# Side chains at a minibinder interface with a DUF4843 protein

The target is a DUF4843 domain-containing protein from *Algoriphagus*.

Target sequence: MKSLKYVVILVALAFSSCIEQELAYETFDGSVVEFDATVLNSPSPGKVFPLLTRVPNYGFPVTSSNPVISESSGTVRFRVNFVSAHRTSDVTINYSVVSGETTAVEGVHYSTPGTLVIPANSSYGELEVQTLPNDTDATPVTLVLQLEGNGSDVLPSENFKQLGISISQN

Starting binder sequence: MKKLKEGEYQKFYDEELKSYLIFYFENGEYYYYQETENSVSEIIKISGKEAYRYLQGLRKQFPDQQ

A model of the two together, with the target as the first chain:
């Protein structure tokens, strides 16, 4: 019995706890946010996040025909999916910079608000990054962003919450 | 929440995304990927907890696609 095998494994560790975890999952009434699949096919060997070097065209593969993300690109928008029943009001999603993976400097290479909005009755919102021209660098810098959710019932995806963005210089 | 059975798929079409969000259960593991007219994402193994979170919300949003 295959479903019992999962319960048996959990029961070997904590009998009551296994049952309570199952019930807690069944009562979850929250939402998940994720970066869109369009950018997830931009591999970054050895990293848990994709690394995007070009402006995405959502629903299509990112190829060498897409414009390079550069210091002169201006505003670049990245789709964030709201994977749940639509809400009747706007949902504000927080995101942060992953400092250990980021070489870009805010105010030098980019600016970004730190929040995005999923509009009411919508399946996605847009995360905006403003690239900034500078005289300090000749090689690409990296900005890695992580979705944080809304601090309550909107959670980041376990697997699709991080996006690396390469900003070419000069 | 209704769990997927061995070898079962469930997929949802989201018109705003122009994408299928696709789940399947095989050999005791949940898998997730997305598909558009022009692309298919990598298939990723997800935890049972994450599968539950996704499926619960998508079933509420798209009740006619179950």
């Amino acid at each position: 019995m295959k479903s019992l095998k999962y319960v048996v494994i959990l029961v070997a560790l904590a009998f009551s706890s296994c049952i309570e975890q199952e019930l807690a999952y069944e009562t979850f009434d929250g939402s998940v946010v994720e970066f869109d699949a369009t950018v997830l096919n931009s591999p970054s060997p050895g990293k848990v996040f994709p690394l995007l070097t070009r402006v995405p065209n959502y629903g299509f593969p990112v190829t060498s025909s897409n414009p390079v993300i550069s210091e002169s690109s201006g505003t670049v928008r990245f789709r964030v999916n709201f994977v749940s029943a639509h809400r009747t009001s706007d949902v504000t999603i927080n995101y942060s910079v992953v400092s250990g993976e980021t070489t870009a400097v805010e105010g030098v290479h980019y600016s970004t608000p730190g929040t995005l909005v999923i509009p009411a009755n919508s399946s996605y919102g847009e995360l905006e990054v403003q690239t900034l021209p500078n005289d300090t660098d000749a090689t690409p810098v990296t900005l890695v962003l992580q979705l944080e959710g809304n601090g309550s019932d909107v959670l980041p995806s376990e697997n699709f919450k991080q996006l690396g963005i390469s900003i070419s210089q000069n | 929440m209704k769990k997927l059975k061995e070898g079962e798929y469930q997929k949802f079409y989201d018109e705003e995304l122009k994408s299928y969000l696709i789940f399947y259960f095989e050999n005791g593991e949940y898998y997730y990927y997305q598909e558009t007219e022009n692309s298919v994402s990598e298939i990723i193994k997800i935890s049972g907890k994450e599968a539950y979170r996704y499926l619960q919300g998508l079933r509420k949003q798209f009740p006619d696609q179950q």

Every binding outcome here comes from scoring a predicted interface, so structures and outcomes alike are computed, not measured.

## The helix and the loops

The first design swaps K49I and L58V in the binder's helix and scores far below the starting sequence, which remains the incumbent. K49 originally rests against target Y25, and L58 against target V83. Valine is shorter than leucine, and both new residues branch at the β-carbon, which helices tend to disfavor. Either effect could matter, but the variant has no reliably placed complex to inspect.

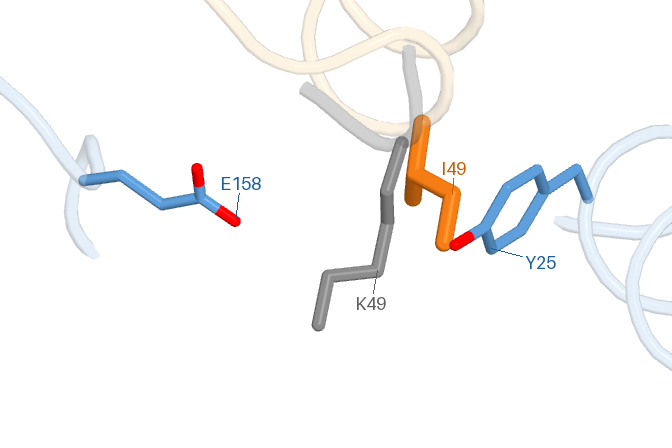
K49I near target Y25 and E158, with the variant laid onto the earlier pose; in close-ups, old side chains are gray, new ones orange and target residues blue. The close-ups each come from a single predicted structure, whose polar contacts are dashed; the description keeps to bonds found in a majority of the models.

With E6D, E16R, S41D and Y52F, the design is a much poorer predicted binder. In the incumbent, loop residue E16 lies against target S122 and S123 and hydrogen-bonds to the latter, while helix residue Y52 bonds to the target backbone from Y25 to T27. Binder E6 and S41 make little or no contact. Arginine reverses the charge at 16 and phenylalanine removes the hydroxyl at 52, but no dependable pose emerges to distinguish their effects.

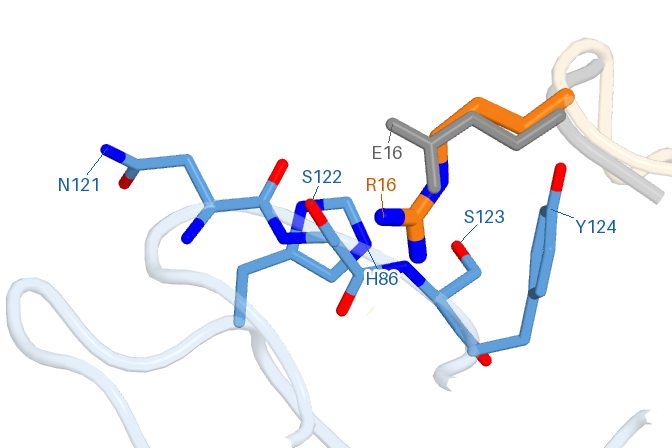
E16R near target S122, S123 and Y124, with the variant laid onto the earlier pose.

The pair S19K and Y52K is predicted to stabilize the complex, and this design becomes the incumbent. On the binder's second strand, S19 has no lasting partner, whereas the longer, positive lysine forms a salt bridge with target D36. Binder E16 also gains a hydrogen bond to target S122. K52 gives up the tyrosine's contacts with target Y25 through F28, so these are evidently dispensable here, although neither swap can be credited alone.

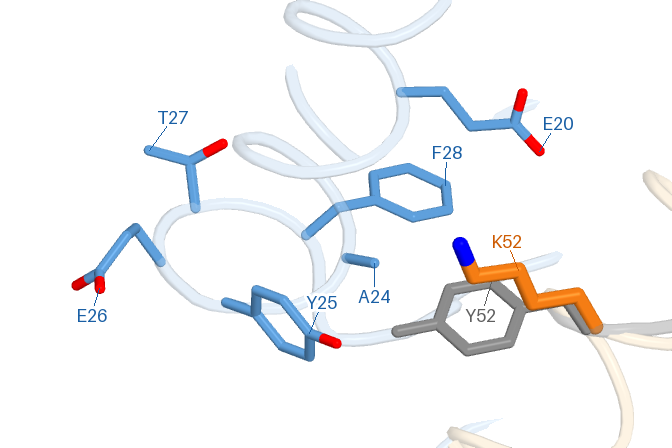
Y52K beside the target stretch from A24 to F28.

Combining S39D, S41D, E50Q and Q61I gives a design that scores far below the incumbent. Binder S39 normally touches target G59 and P61, E50 hydrogen-bonds to target S157 and the E158 backbone, and Q61 bonds to target H86. Isoleucine cannot make side-chain hydrogen bonds, and the aspartates add charge near target P61 and A37. These costs may outweigh any relief from removing E50's charge beside target E158, though the pose is too uncertain to say.

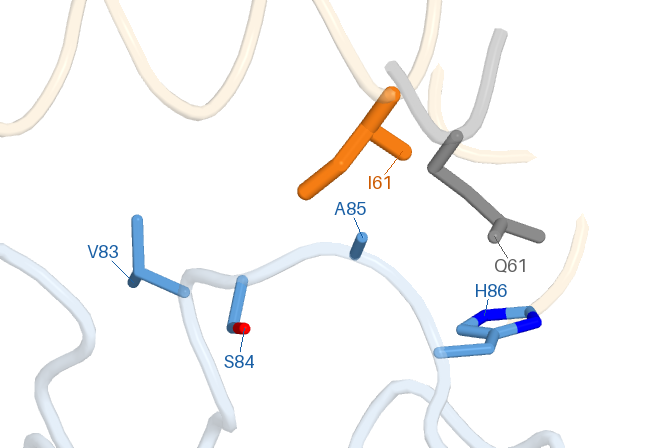
Q61I beside target V83, S84, A85 and H86.

## The strands and the helix face

A design carrying K19L, Q34H, T36S and I46Y is predicted to destabilize the complex severely. In the incumbent, binder K19 pairs with target D36, Q34 on the third strand hydrogen-bonds to target E34, and T36 meets target G59, while I46 only grazes target N159. Histidine may be too rigid to reproduce the glutamine's bond, but with no trustworthy pose the cause stays open.

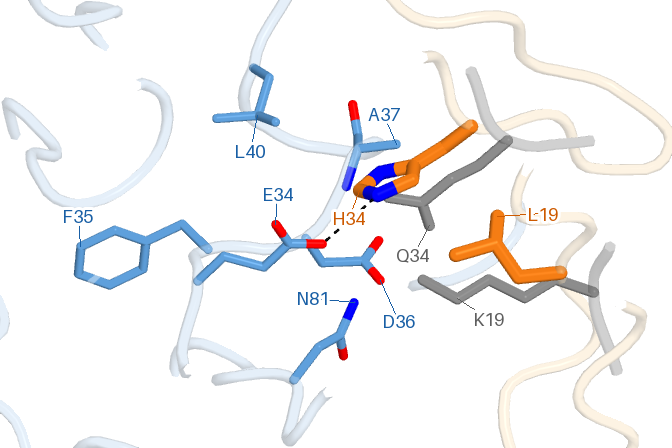
Q34H and K19L near target E34, D36, A37 and N81.

The swaps D14L and Y54I make a far poorer predicted binder. On the binder's first strand, leucine loses the hydrogen bond from D14 to target S123. In the helix, isoleucine still touches target V32 and V83 but lacks the tyrosine's bonds to target E34 and S157. Both swaps trade a polar group for hydrocarbon, which suggests that greasy contact alone is insufficient at one or both sites.

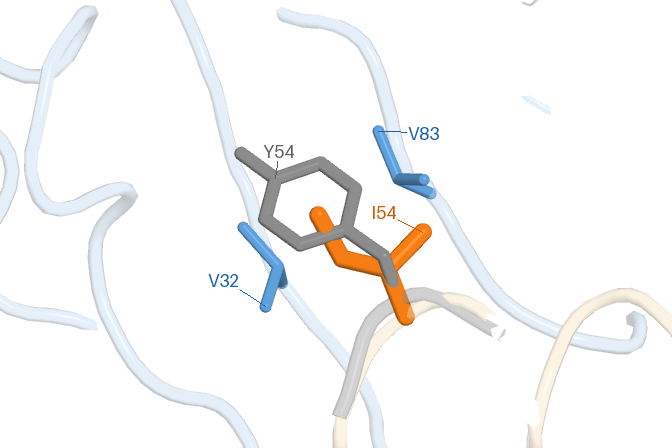
Y54I with target V32 and V83, the old binder laid onto the new pose.

The design with I46L, R53E, Y54W and Q56M also scores well below the incumbent, by a wide margin. Binder I46 and Q56 are peripheral, but R53 lies on target V32 and L155 and forms a salt bridge with target E158. Glutamate there could repel that partner, while tryptophan at 54 adds bulk and lacks the tyrosine hydroxyl. These remain inferences, since the model finds no convincing placement.

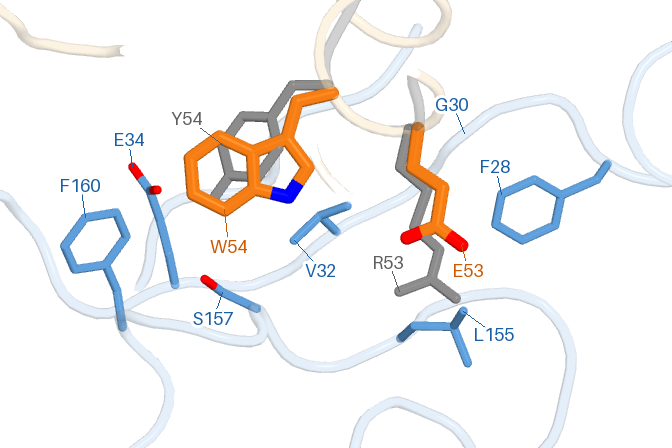
Y54W and R53E near target V32, E34, L155 and S157, with the variant laid onto the earlier pose.

Together, E15P, L21F, E42P and K60R yield a better predicted binder, and all pass into the new incumbent. On the second strand, F21 reaches target V83, with which leucine has no steady contact. In the helix, R60 preserves the lysine's salt bridge to target D29 and its contact with target A85. The prolines touch little or nothing but may stiffen their loops. Binder Q34 gains a hydrogen bond to target N81, and I44 now rests on target N159. How the credit divides is unknown.

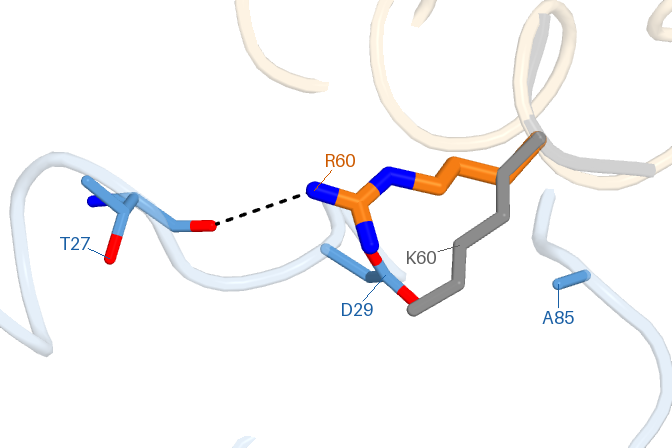
K60R with target T27, D29 and A85.

## The loops and the end of the helix

Introducing I44Y and L55F is predicted to destabilize the complex greatly. Binder loop residue I44 sits against target N159 and F160, whereas tyrosine keeps only F160. Helix position 55 has no steady partner before or after. The backbone hydrogen bond between binder G57 and target A85 also disappears, so the larger rings may shift how the binder sits.

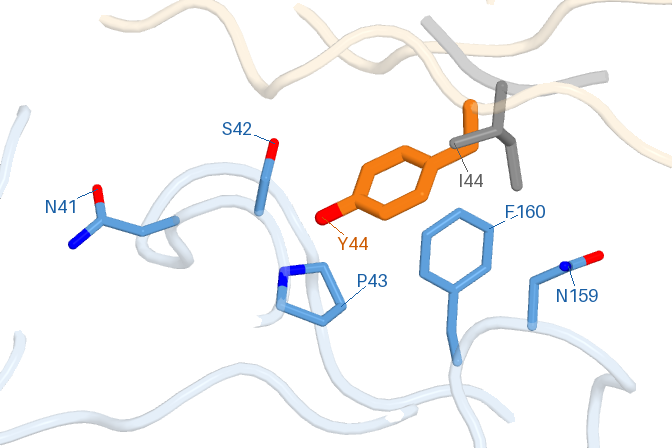
I44Y near target N159 and F160.

With K19P and P42T, the design falls far below the incumbent in score. Binder T42 makes new hydrogen bonds to target N41, which the proline only brushes, but P19 loses the salt bridge to target D36 and nearby F21 leaves target V83. Proline lacks the backbone NH that helps strands pair, so a distorted binder sheet is a plausible cause.

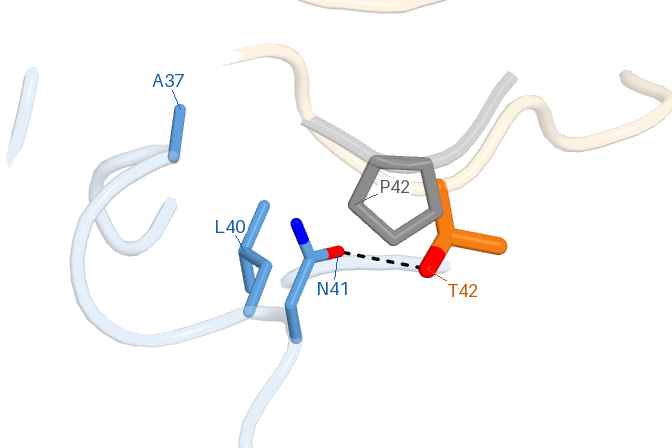
P42T beside target A37, L40 and N41.

L17I combined with Q61R produces a much poorer predicted binder. Loop residue L17 spans target R79, S123 and Y124, but isoleucine retains only Y124. At the helix end, R61 reaches target S84 and S123 yet loses the glutamine's bond to the target H86 backbone. Binder G57 again releases target A85. The added reach apparently fails to compensate for these losses.

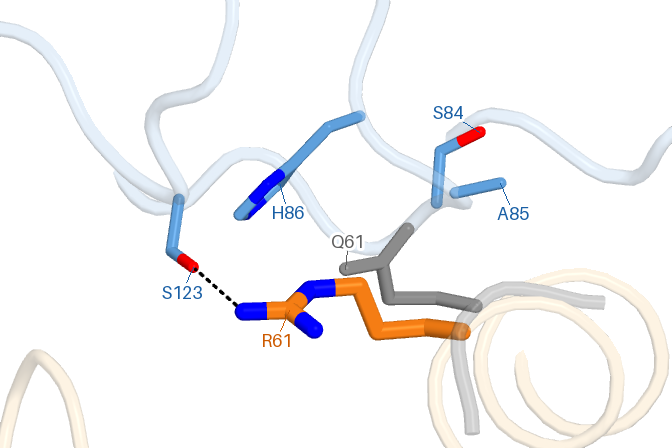
Q61R with target S84, A85, H86 and S123.

The design bearing Y32W, S39I, I44N and R53E scores far below the incumbent. Binder I39 extends the serine's contact with target P61 to T38, G59 and F60, but the other swaps all give something up. Strand residue W32 loses the hydrogen bond to target E34, N44 loses target N159, and E53 only skims target L155, where arginine lies snugly. Any benefit at 39 would be hidden among these changes.

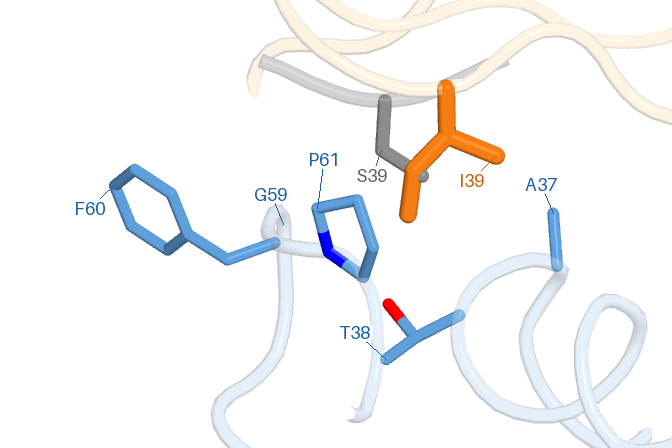
S39I with target A37, T38, G59, F60 and P61.

Swapping in E16P, F21H, K52E and R60W is predicted to destabilize the complex sharply, and leaves no credible pose. Proline cannot reproduce the side-chain bonds of binder E16 to target S122 and S123. Histidine offers target V83 a more polar ring than F21 does, and tryptophan cannot replace the salt bridge from R60 to target D29. K52 has no steady partner, though glutamate adds negative charge facing an acidic target.

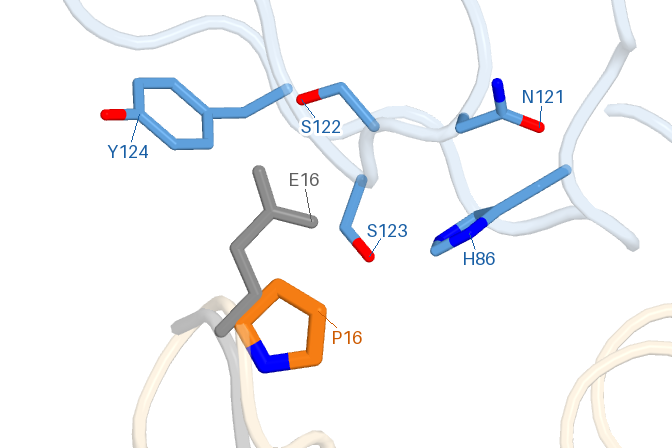
E16P near target S122, S123 and Y124, with the variant laid onto the earlier pose.

## Around target D36, Y124 and F160

A design with K19L and Y32F scores about level with the incumbent, which stays in place. Binder L19 loses the salt bridge to target D36, and F32 keeps target F160 but loses the hydrogen bond to target E34. Meanwhile, binder Q34 exchanges its bond to target N81 for bonds to the target backbone at F35 and A37, perhaps compensating. Neither the lysine's charge nor the tyrosine's hydroxyl appears essential, which fits the idea that proline at 19 harms the strand itself.

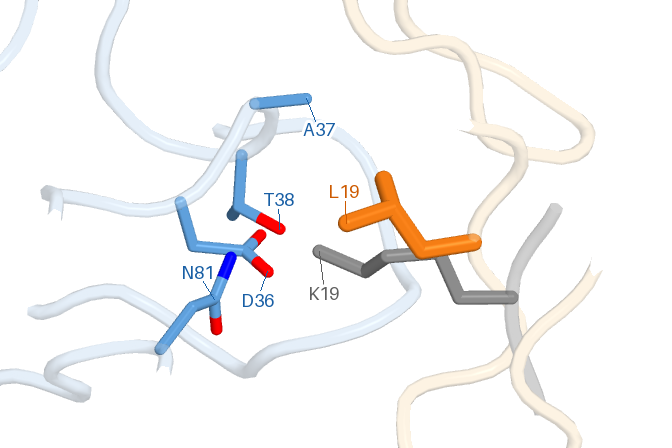
K19L near target D36, A37, T38 and N81.

The swaps L17M and Q56A leave predicted binding essentially unchanged and are not carried forward. Flexible methionine keeps target S123 and Y124 and touches target N81 in place of R79, preserving more of the leucine's footprint than isoleucine does. Binder Q56 makes only glancing contact around target D29, so shortening it plausibly costs little.

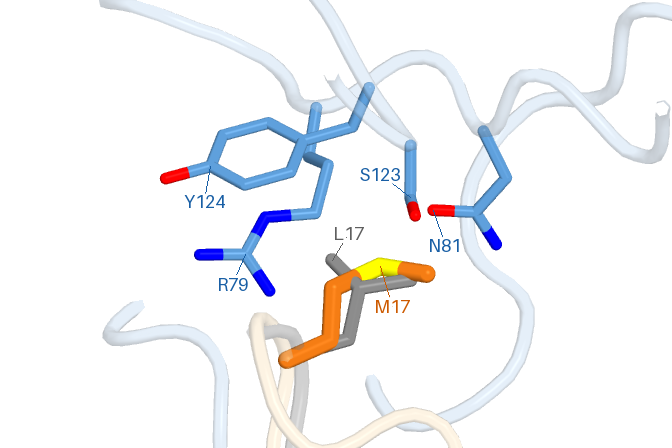
L17M with target R79, N81, S123 and Y124.

The design with D14E and I44L is a far poorer predicted binder. Binder E14 still hydrogen-bonds to target S123, but L44 keeps target F160 while losing N159, as tyrosine and asparagine do. The bonds from binder G57 to target A85 and from Q34 to target N81 also vanish. Side-chain shape at 44 may matter, though the longer acid at 14 could equally displace the binder.

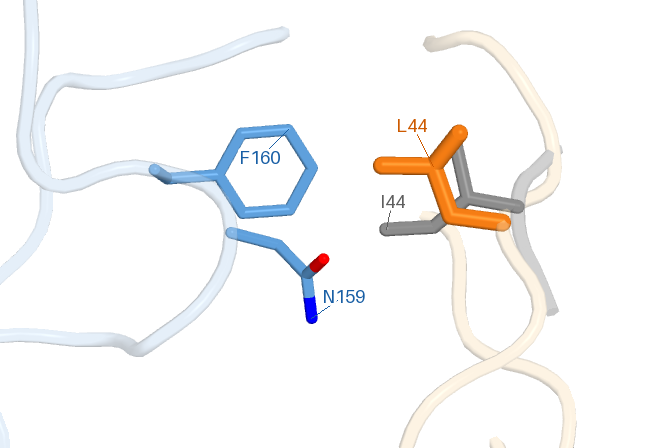
I44L beside target N159 and F160.

With S39V and I44V, the design scores above the incumbent and replaces it. Binder V39 adds target A37 and F60 to the serine's contact with P61, a good chemical match for this nonpolar patch. V44 holds both target N159 and F160, suggesting that the β-branch it shares with isoleucine suits the site. Binder Q34 adds bonds to the target backbone at F35 and A37, while E50 loses its bond to target S157. The gain belongs to the pair.

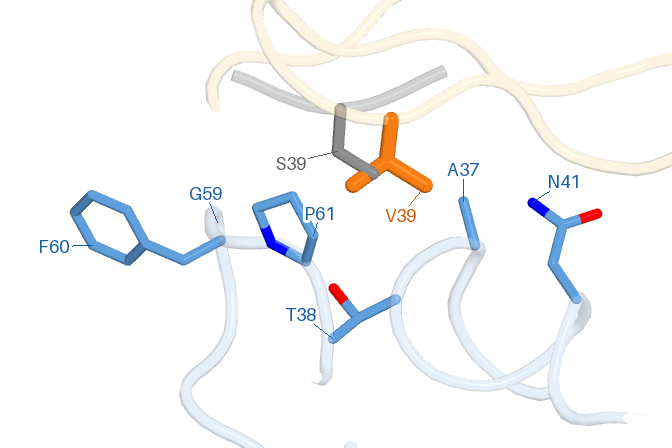
S39V with target A37, T38, N41, G59, F60 and P61.

## What the target asks of a binder

The best design carries E15P, S19K, L21F, S39V, E42P, I44V, Y52K and K60R. It is a far better predicted binder than the start, and its interface is modelled with confidence.

Its sequence is: MKKLKEGEYQKFYDPELKKYFIFYFENGEYYYYQETENVVSPIVKISGKEAKRYLQGLRRQFPDQQ

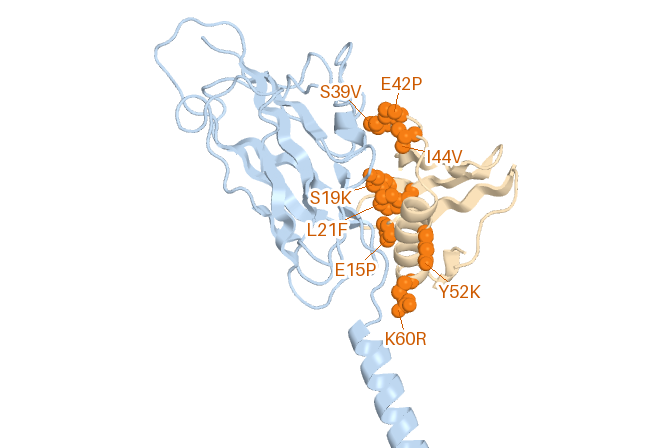
The whole final complex, with the target pale blue, the binder pale orange and side chains that differ from the start as orange spheres.

Because the swaps come in groups, the preferences at individual positions are inferences. Along the binder's helix, the predictions favor Y54, whose ring covers target V32 and V83 while its hydroxyl reaches E34 and S157. Around it, they favor R53 against target L155, L58 and strand residue F21 against target V83, a positive residue at 60 for target D29, and Q61 for target H86. The backbone bond from binder G57 to target A85 is worth preserving, since its loss repeatedly accompanies much lower scores.

On the binder's strands and loops, the predictions favor D14 and E16 as hydrogen-bond partners for target S122 and S123, with leucine or methionine at 17 against target Y124. Binder Q34 supplies bonds around target E34, and tyrosine or phenylalanine at 32 covers target F160. Valine suits binder position 39 beside target F60 and P61, and valine or isoleucine suits 44 beside target N159 and F160. Lysine at 19 complements target D36 but appears replaceable, and positions 52 and 56 need little target contact.

The predictions argue against proline in the strand at 19, an acid at 53, a residue without a β-branch at 44, and removing the polar groups at 14, 16, 54 or 61. New contacts at one site do not reliably make up for disturbing these positions.